# Mutating a helical minibinder against a VWFA domain-containing protein

The target is a VWFA domain-containing protein from Didymodactylos carnosus, possibly a single domain of it. Its site spans helices, strands and loops, with nonpolar side chains lying among charged ones.

Target sequence: MVFDSSARMNATNNNNTATLQIDWPESYALKQAREEKSAYYYEQKISLGTGYVWSQKESYGFGCLSDDCNHMGEAAWASLLPLLKTLVNKHDIKYLNIISDSPVSQYRNKTIMFLVAQFAKQNRVEIKWIYLESGHGKGAADAVRAAIKRAMNEAVSFNPDAPFANAKDLLDKKDRLNIKLCIYATDDIEKVKQMLPKLKSIKGTLELHEISANSDGLLTGKKLSDDSNIAVRINLFR

The starting binder has 68 residues and meets the site with two helices: MSIDRESLEEQIEFSKEQIERLKKRLKKAIKKHKKKGSPETKRKIKRLLIMIYVAKKVLKDLEEQLNS

Co-folded model of the target and the binder:
């Protein structure tokens, strides 16, 4: 049984559950059509994270854009935080499943684990974060990424070297995904950093396929072993 | 067809808020560029304009869905 398919079904069948599939924020290089002759031309980059949300009320894509290309755990969390707050505060979600690729250090580290536990405690929700093997969990987020990339490429084409400013928009209606677009910046990342206490390094985090935080902020993890329900408490403090 | 009018209106308002955040940052970046211009401050302005374009395109798509 594919775990993300079961989590999607659970979210659509329950009014207080949501499943969020995400990919890792990455720097997207903006093509500069007229500057390839300059050896000193600096490539411009915008950070892009994408994902998809399933819930009983609705399902939609989301994107996160920033001119800050920091992709460490604080930045990844800052990019997700507005969406997470909406789910909990406006849509009354109590059980949140987050699915991402492994072994990306941005999501499987002590910083993310602390922030997940703190969010779960502060909002009295349960969070399960599932790390999929490489090559799994592709899907809905890819369509969102493609649509946003096309829009960014179009924006670059309309600079002074692109005289088709009034040309018809070639992004047609069949690329229309319900997309919630979040913007984050350096100061959003710094606010997350300011929330962090000194954290203990955790050995074996790359072996975890799942972490869970309950509504009291208790953090547990499971390794890729057998199907036994052996959850190990994770201690983030010295 | 996903015509949940309340959900579309929520997404439209959220998109407008994000565009306003970008416009405030653009205004700040322009002031910084005027005080002490550099290739880097110019690049920041261009990046913000690209992000605004994308956000406006998302908003336009949502508004078209609401009116269809």
């Amino acid at each position: 049984m594919v775990f993300d398919s079961s989590a999607r079904m659970n979210a659509t069948n329950n009014n207080n559950t949501a499943t969020l599939q995400i990919d890792w924020p990455e720097s997207y290089a903006l093509k500069q059509a007229r500057e390839e002759k300059s050896a000193y031309y600096y490539e411009q980059k915008i950070s892009l994270g994408t994902g998809y949300v399933w819930s009983q009320k609705e399902s939609y894509g989301f994107g996160c854009l920033s001119d800050d290309c920091n992709h460490m755990g604080e930045a990844a969390w800052a990019s997700l935080l507005p969406l997470l707050k909406t789910l909990v505060n406006k849509h009354d979600i109590k059980y949140l499943n987050i699915i991402s690729d492994s072994p990306v250090s941005q999501y499987r580290n002590k910083t993310i684990m602390f922030l997940v536990a703190q969010f779960a405690k502060q909002n009295r929700v349960e969070i399960k974060w599932i790390y999929l093997e490489s090559g799994h969990g592709k899907g809905a987020a890819d369509a969102v990424r493609a649509a946003i990339k096309r829009a960014m490429n179009e924006a670059v084409s309309f600079n002074p070297d692109a005289p088709f400013a009034n040309a018809k928009d070639l992004l047609d209606k069949k690329d229309r995904l319900n997309i919630k677009l979040c913007i984050y910046a350096t100061d959003d990342i710094e606010k997350v950093k300011q929330m962090l206490p000194k954290l203990k390094s955790i050995k074996g985090t790359l072996e975890l396929h799942e972490i869970s935080a309950n509504s009291d902020g208790l953090l547990t993890g499971k390794k890729l072993s057998d199907d036994s329900n052996i959850a190990v408490r994770i201690n983030l403090f010295r | 067809m996903s015509i949940d009018r309340e959900s579309l209106e929520e997404q439209i308002e959220f998109s407008k808020e994000q565009i306003e955040r970008l416009k405030k940052r653009l205004k700040k970046a322009i002031k910084k560029h005027k005080k002490k211009g550099s290739p880097e401050t110019k690049r920041k302005i261009k990046r913000l304009l690209i992000m605004i374009y994308v956000a406006k395109k998302v908003l336009k798509d949502l508004e078209e869905q609401l009116n269809s």

All structures and outcomes here are computed predictions, unverified by experiment. Each mutant is made from the current lead, initially the starting design, and compared with it. Mutated residues are always the binder's, and the residues they touch are the target's.

Mutant 1. F14->R replaces a ring on the first helix that rests against P82, K180 and C182. The mutant is predicted to bind much more weakly, with no reliable placement on the target. Arginine probably covers this patch poorly and brings a positive charge near K180.

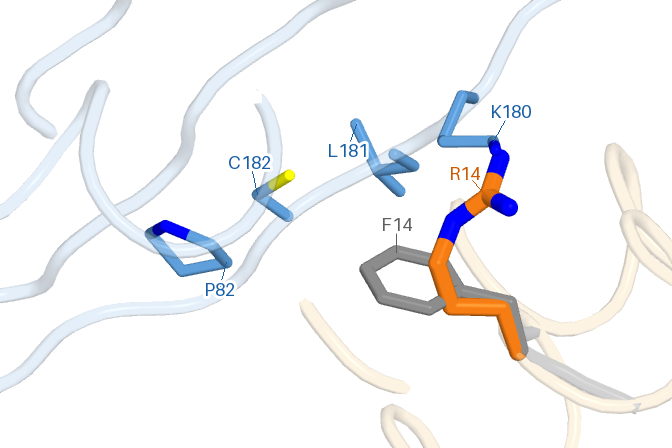
F14->R overlaid on the lead's pose near P82, K180 and C182, with the old side chain gray, the new one orange and target residues blue. The close-ups each come from a single predicted structure, whose polar contacts are dashed; the text goes by what most predictions agree on, which may be fewer bonds.

Mutant 2. K57->E reverses a charge on the second helix, where the lysine forms a salt bridge with E154. Predicted affinity decreases sharply, and the binding mode becomes uncertain. An attraction to E154 has likely turned into repulsion.

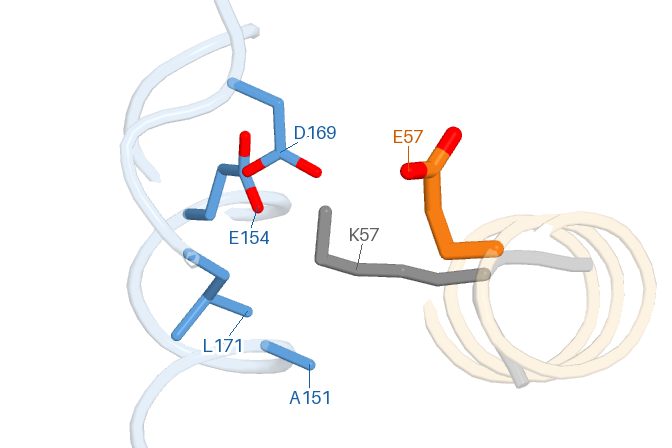
K57->E overlaid on the lead's pose near E154 and D169.

Mutant 3. L48->I and I50->Y come together. L48 only grazes D67, while I50 nestles among L30, I46, M152 and A155. This is a far poorer predicted binder, without a dependable pose. A bulky, polar-tipped tyrosine may fit that nonpolar pocket badly, though the mutations are not separated.

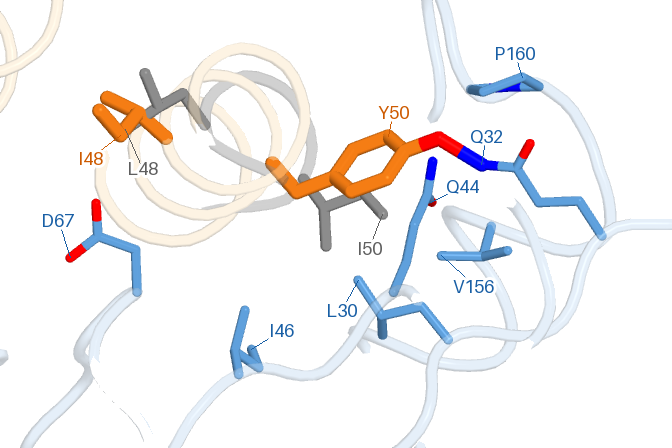
I50->Y and L48->I, with the target's L30, I46, D67 and V156.

Mutant 4. I50->W and V54->F enlarge both the pocket isoleucine and a valine that touches L65, A151 and M152. Predicted binding is weaker. Both rings keep the old partners, W50 adds a hydrogen bond to the A155 backbone, and F54 reaches L181. However, the binder's Y53 loses its hold on E154, so the added bulk may shift the helix.

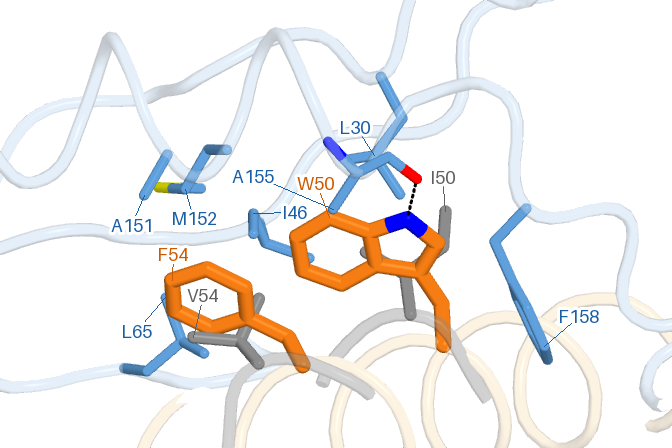
I50->W and V54->F among the target's I46, L65, M152 and A155.

Mutant 5. M51->V shortens a side chain that stretches across I46, L65, S66, D67 and I183. Predicted affinity falls steeply, and no trustworthy complex emerges. Valine probably cannot span this surface as the long, flexible methionine does.

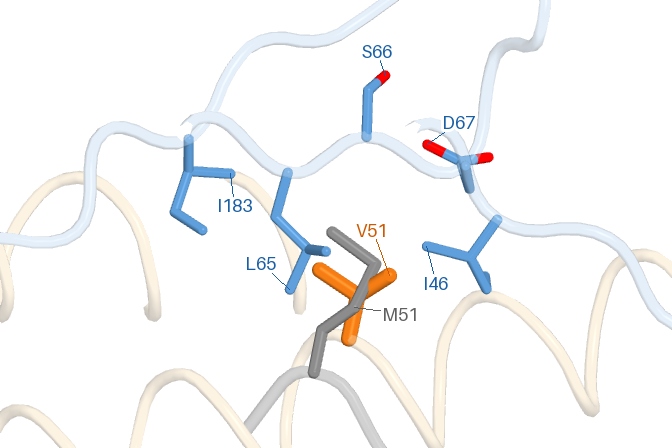
M51->V, with the target's I46, L65 and I183.

Mutant 6. F14->W enlarges the ring beside P82, K180 and C182, and K46->F removes a hydrogen bond to Q32. Predicted binding is essentially unchanged. W14 keeps its patch, adds T86 and hydrogen-bonds to the L181 backbone. F46 lies against Y41, Q44 and V156, and the binder's R47 gains a hydrogen bond to Q44. The new contacts bring no evident net benefit, and neither mutation is kept.

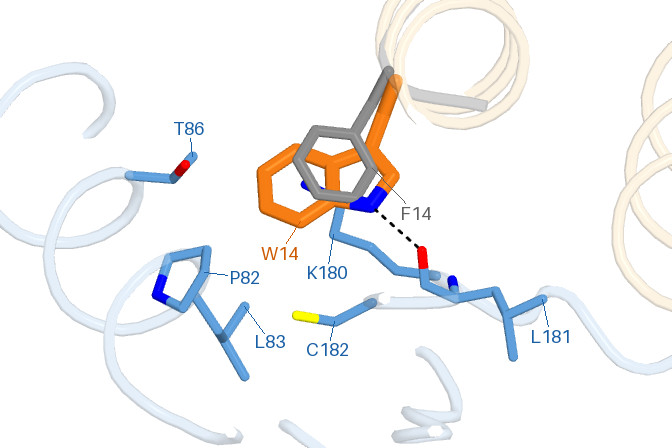
F14->W beside the target's P82, T86, L181 and C182.

Mutant 7. R43->I replaces an arginine that leans on Q44. Predicted affinity stays about level. Isoleucine touches Y40 and E43 as well as Q44, suggesting that a positive charge is dispensable here. The starting design remains the current lead.

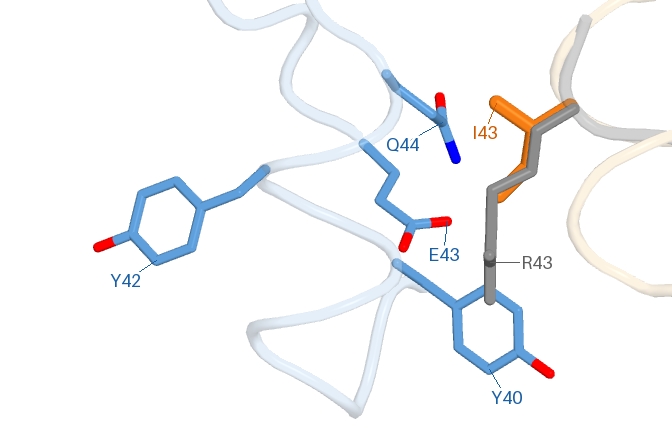
R43->I near the target's Y40, E43 and Q44.

Mutant 8. Q18->I removes a hydrogen bond to the I183 backbone, and V58->W enlarges a residue touching L181. The pair is predicted to bind far more weakly and has no convincing pose. Isoleucine could leave a backbone group unpaired, or tryptophan could crowd the strand.

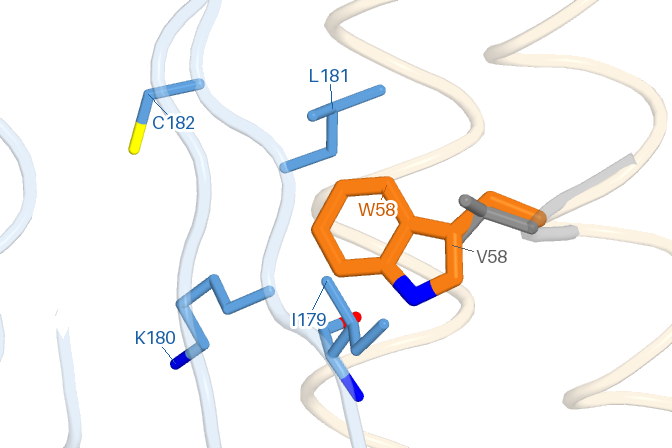
V58->W overlaid on the lead's pose near I179 and L181.

Mutant 9. I50->M and M51->T alter the adjacent residues that both touch I46. Predicted binding is much weaker, and the binder's position is unresolved. Threonine is short and branched like the valine of mutant 5, so it may be enough to explain the loss. The effect of M50 alone is unknown.

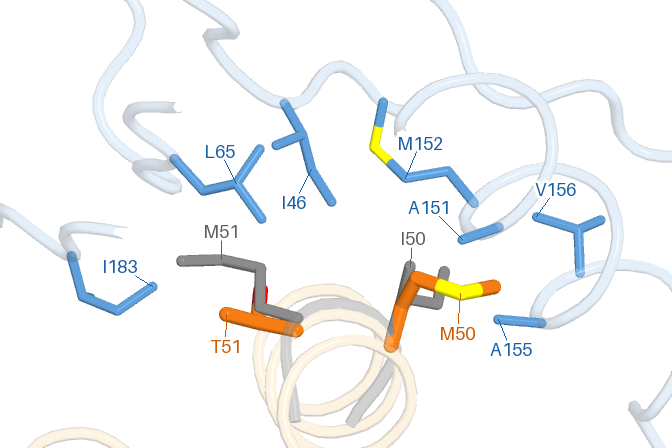
I50->M and M51->T overlaid on the lead's pose near I46, L65 and M152.

Mutant 10. E10->L replaces a glutamate that hydrogen-bonds to H91. The result is a much poorer predicted binder that cannot be placed with confidence. Leucine cannot form that bond, and it also gives up any attraction to the nearby K90, which may add to the cost.

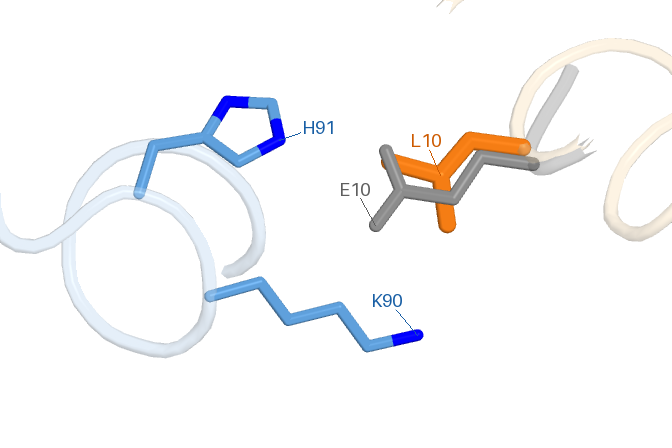
E10->L overlaid on the lead's pose near K90 and H91.

Mutant 11. F14->L removes the ring against P82 and C182, while M51->F puts a ring where methionine spans I46, L65 and I183. Predicted affinity decreases, with no settled pose. Both positions remain hydrophobic, so shape probably matters at one or both.

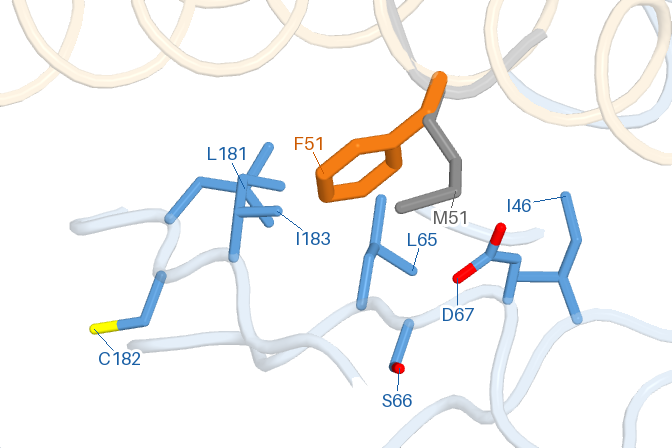
M51->F overlaid on the lead's pose near I46, L65 and I183.

Mutant 12. F14->E and M51->N put polar groups on those same two patches. The mutant is predicted to bind far more weakly, again without a reliable pose. Burying polar groups against largely nonpolar surfaces is likely costly, though the share of each is unknown.

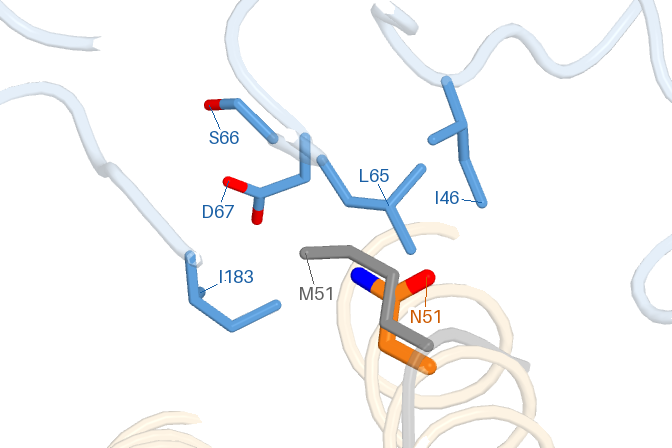
M51->N overlaid on the lead's pose near I46, L65 and D67.

Mutant 13. S7->F replaces a serine hydrogen-bonded to E58, and R43->N shortens the residue against Q44. Predicted binding is stronger, and this becomes the current lead. F7 lies against E58, Y60 and H91, while N43 hydrogen-bonds to Q44. The binder's D4 backbone also bonds to E58, and its Q11 meets K180. Wider nonpolar coverage, the new hydrogen bonds or both could be responsible.

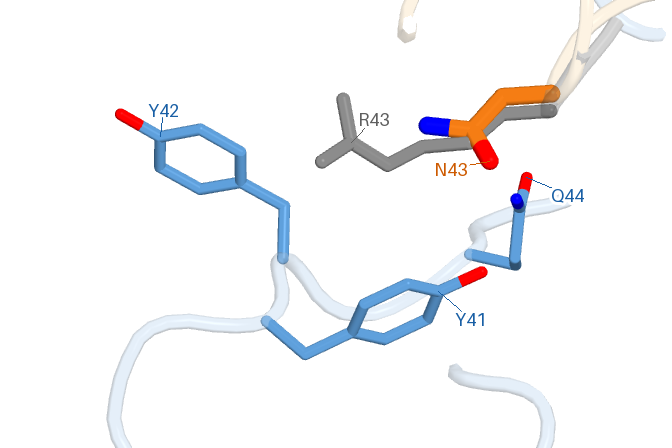
R43->N beside the target's Y42 and Q44.

Mutant 14. I3->N changes a loop residue that touches E58 and N178. Predicted affinity hardly moves, and the mutation is not kept. Asparagine finds no lasting partner, and the binder loses the bond from D4 to E58 and the contact of F7 with H91. These interactions appear to contribute little.

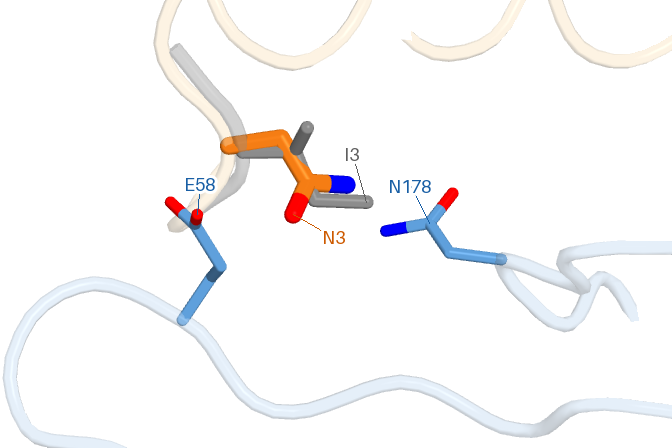
I3->N near the target's E58 and N178.

Mutant 15. D61->S removes an aspartate that, in the current lead, sits close to the like-charged D169. The mutant is predicted to bind more tightly and is carried forward. Serine touches L177 and hydrogen-bonds to its backbone, and the binder's Q65 settles against N178. Relief of repulsion and the new bond probably outweigh the loss of a salt bridge between the binder's E64 and the target's R176.

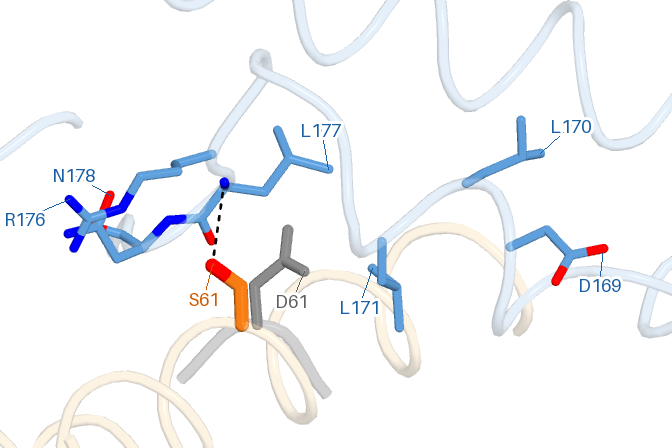
D61->S among the target's D169, R176, L177 and N178.

Mutant 16. R21->Y replaces an arginine that bonds to the I183 backbone and pairs with D188, and L62->W enlarges a residue touching N178. Predicted affinity increases, making this the current lead. Y21 covers I183 and A185 and hydrogen-bonds to D188. W62 lies along N178 and I179 and bonds to the I179 backbone, while the binder's K57 shifts from L177 to D175. Each ring combines a broad surface with a hydrogen bond, which may explain the joint gain.

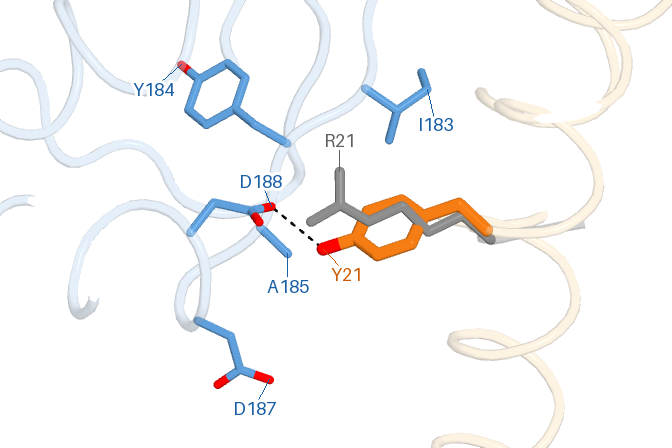
R21->Y beside the target's I183, A185 and D188.

Mutant 17. S61->N and W62->R change the residues that hydrogen-bond to L177, N178 and I179. This is a poorer predicted binder. Both new side chains still touch the loop, but those hydrogen bonds disappear, as do several contacts elsewhere along the helix. Being polar is probably not enough without the right geometry, and the mutations are dropped.

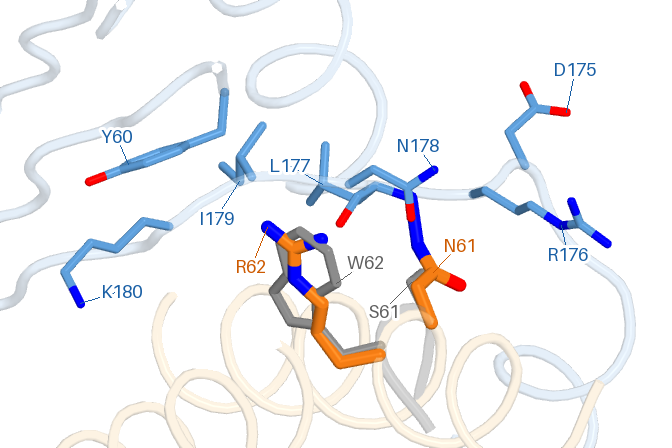
S61->N and W62->R along the target's R176, L177, N178 and I179.

The best design is mutant 16, which carries S7->F, R21->Y, R43->N, D61->S and L62->W. It is predicted to bind much more tightly than the starting design, with a confidently modelled interface.

Final sequence: MSIDREFLEEQIEFSKEQIEYLKKRLKKAIKKHKKKGSPETKNKIKRLLIMIYVAKKVLKSWEEQLNS

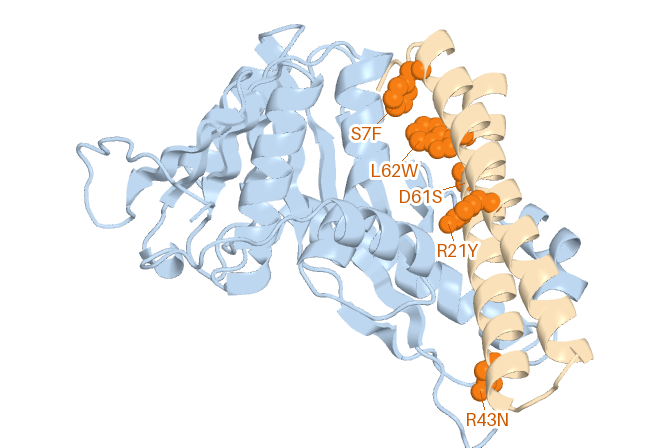
The final complex, with the target pale blue, the binder pale orange and side chains that differ from the start as orange spheres.

For this target, the predictions favor a closely fitted nonpolar core: methionine at binder position 51 across I46 and L65, and an aromatic ring at 14 against P82 and C182. Compact aliphatic residues at 50, 54 and 58 also look preferable, though these are only changed in paired mutations. Around the core, the predictions favor glutamate at 10 for H91, lysine at 57 for E154 and a small, uncharged serine at 61 for the L177 backbone. Glutamine at 18, bonded to the I183 backbone, is worth retaining.

The edges appear to offer room for growth, with F7 paired with N43 and Y21 paired with W62, while position 3 is tolerant. The changes to avoid are a charge at 14, a short side chain at 51, large rings at 50, 54 or 58, acids facing E154 or D169, and substitutions that give up the hydrogen bonds to H91 or the target's L177 to I179 loop.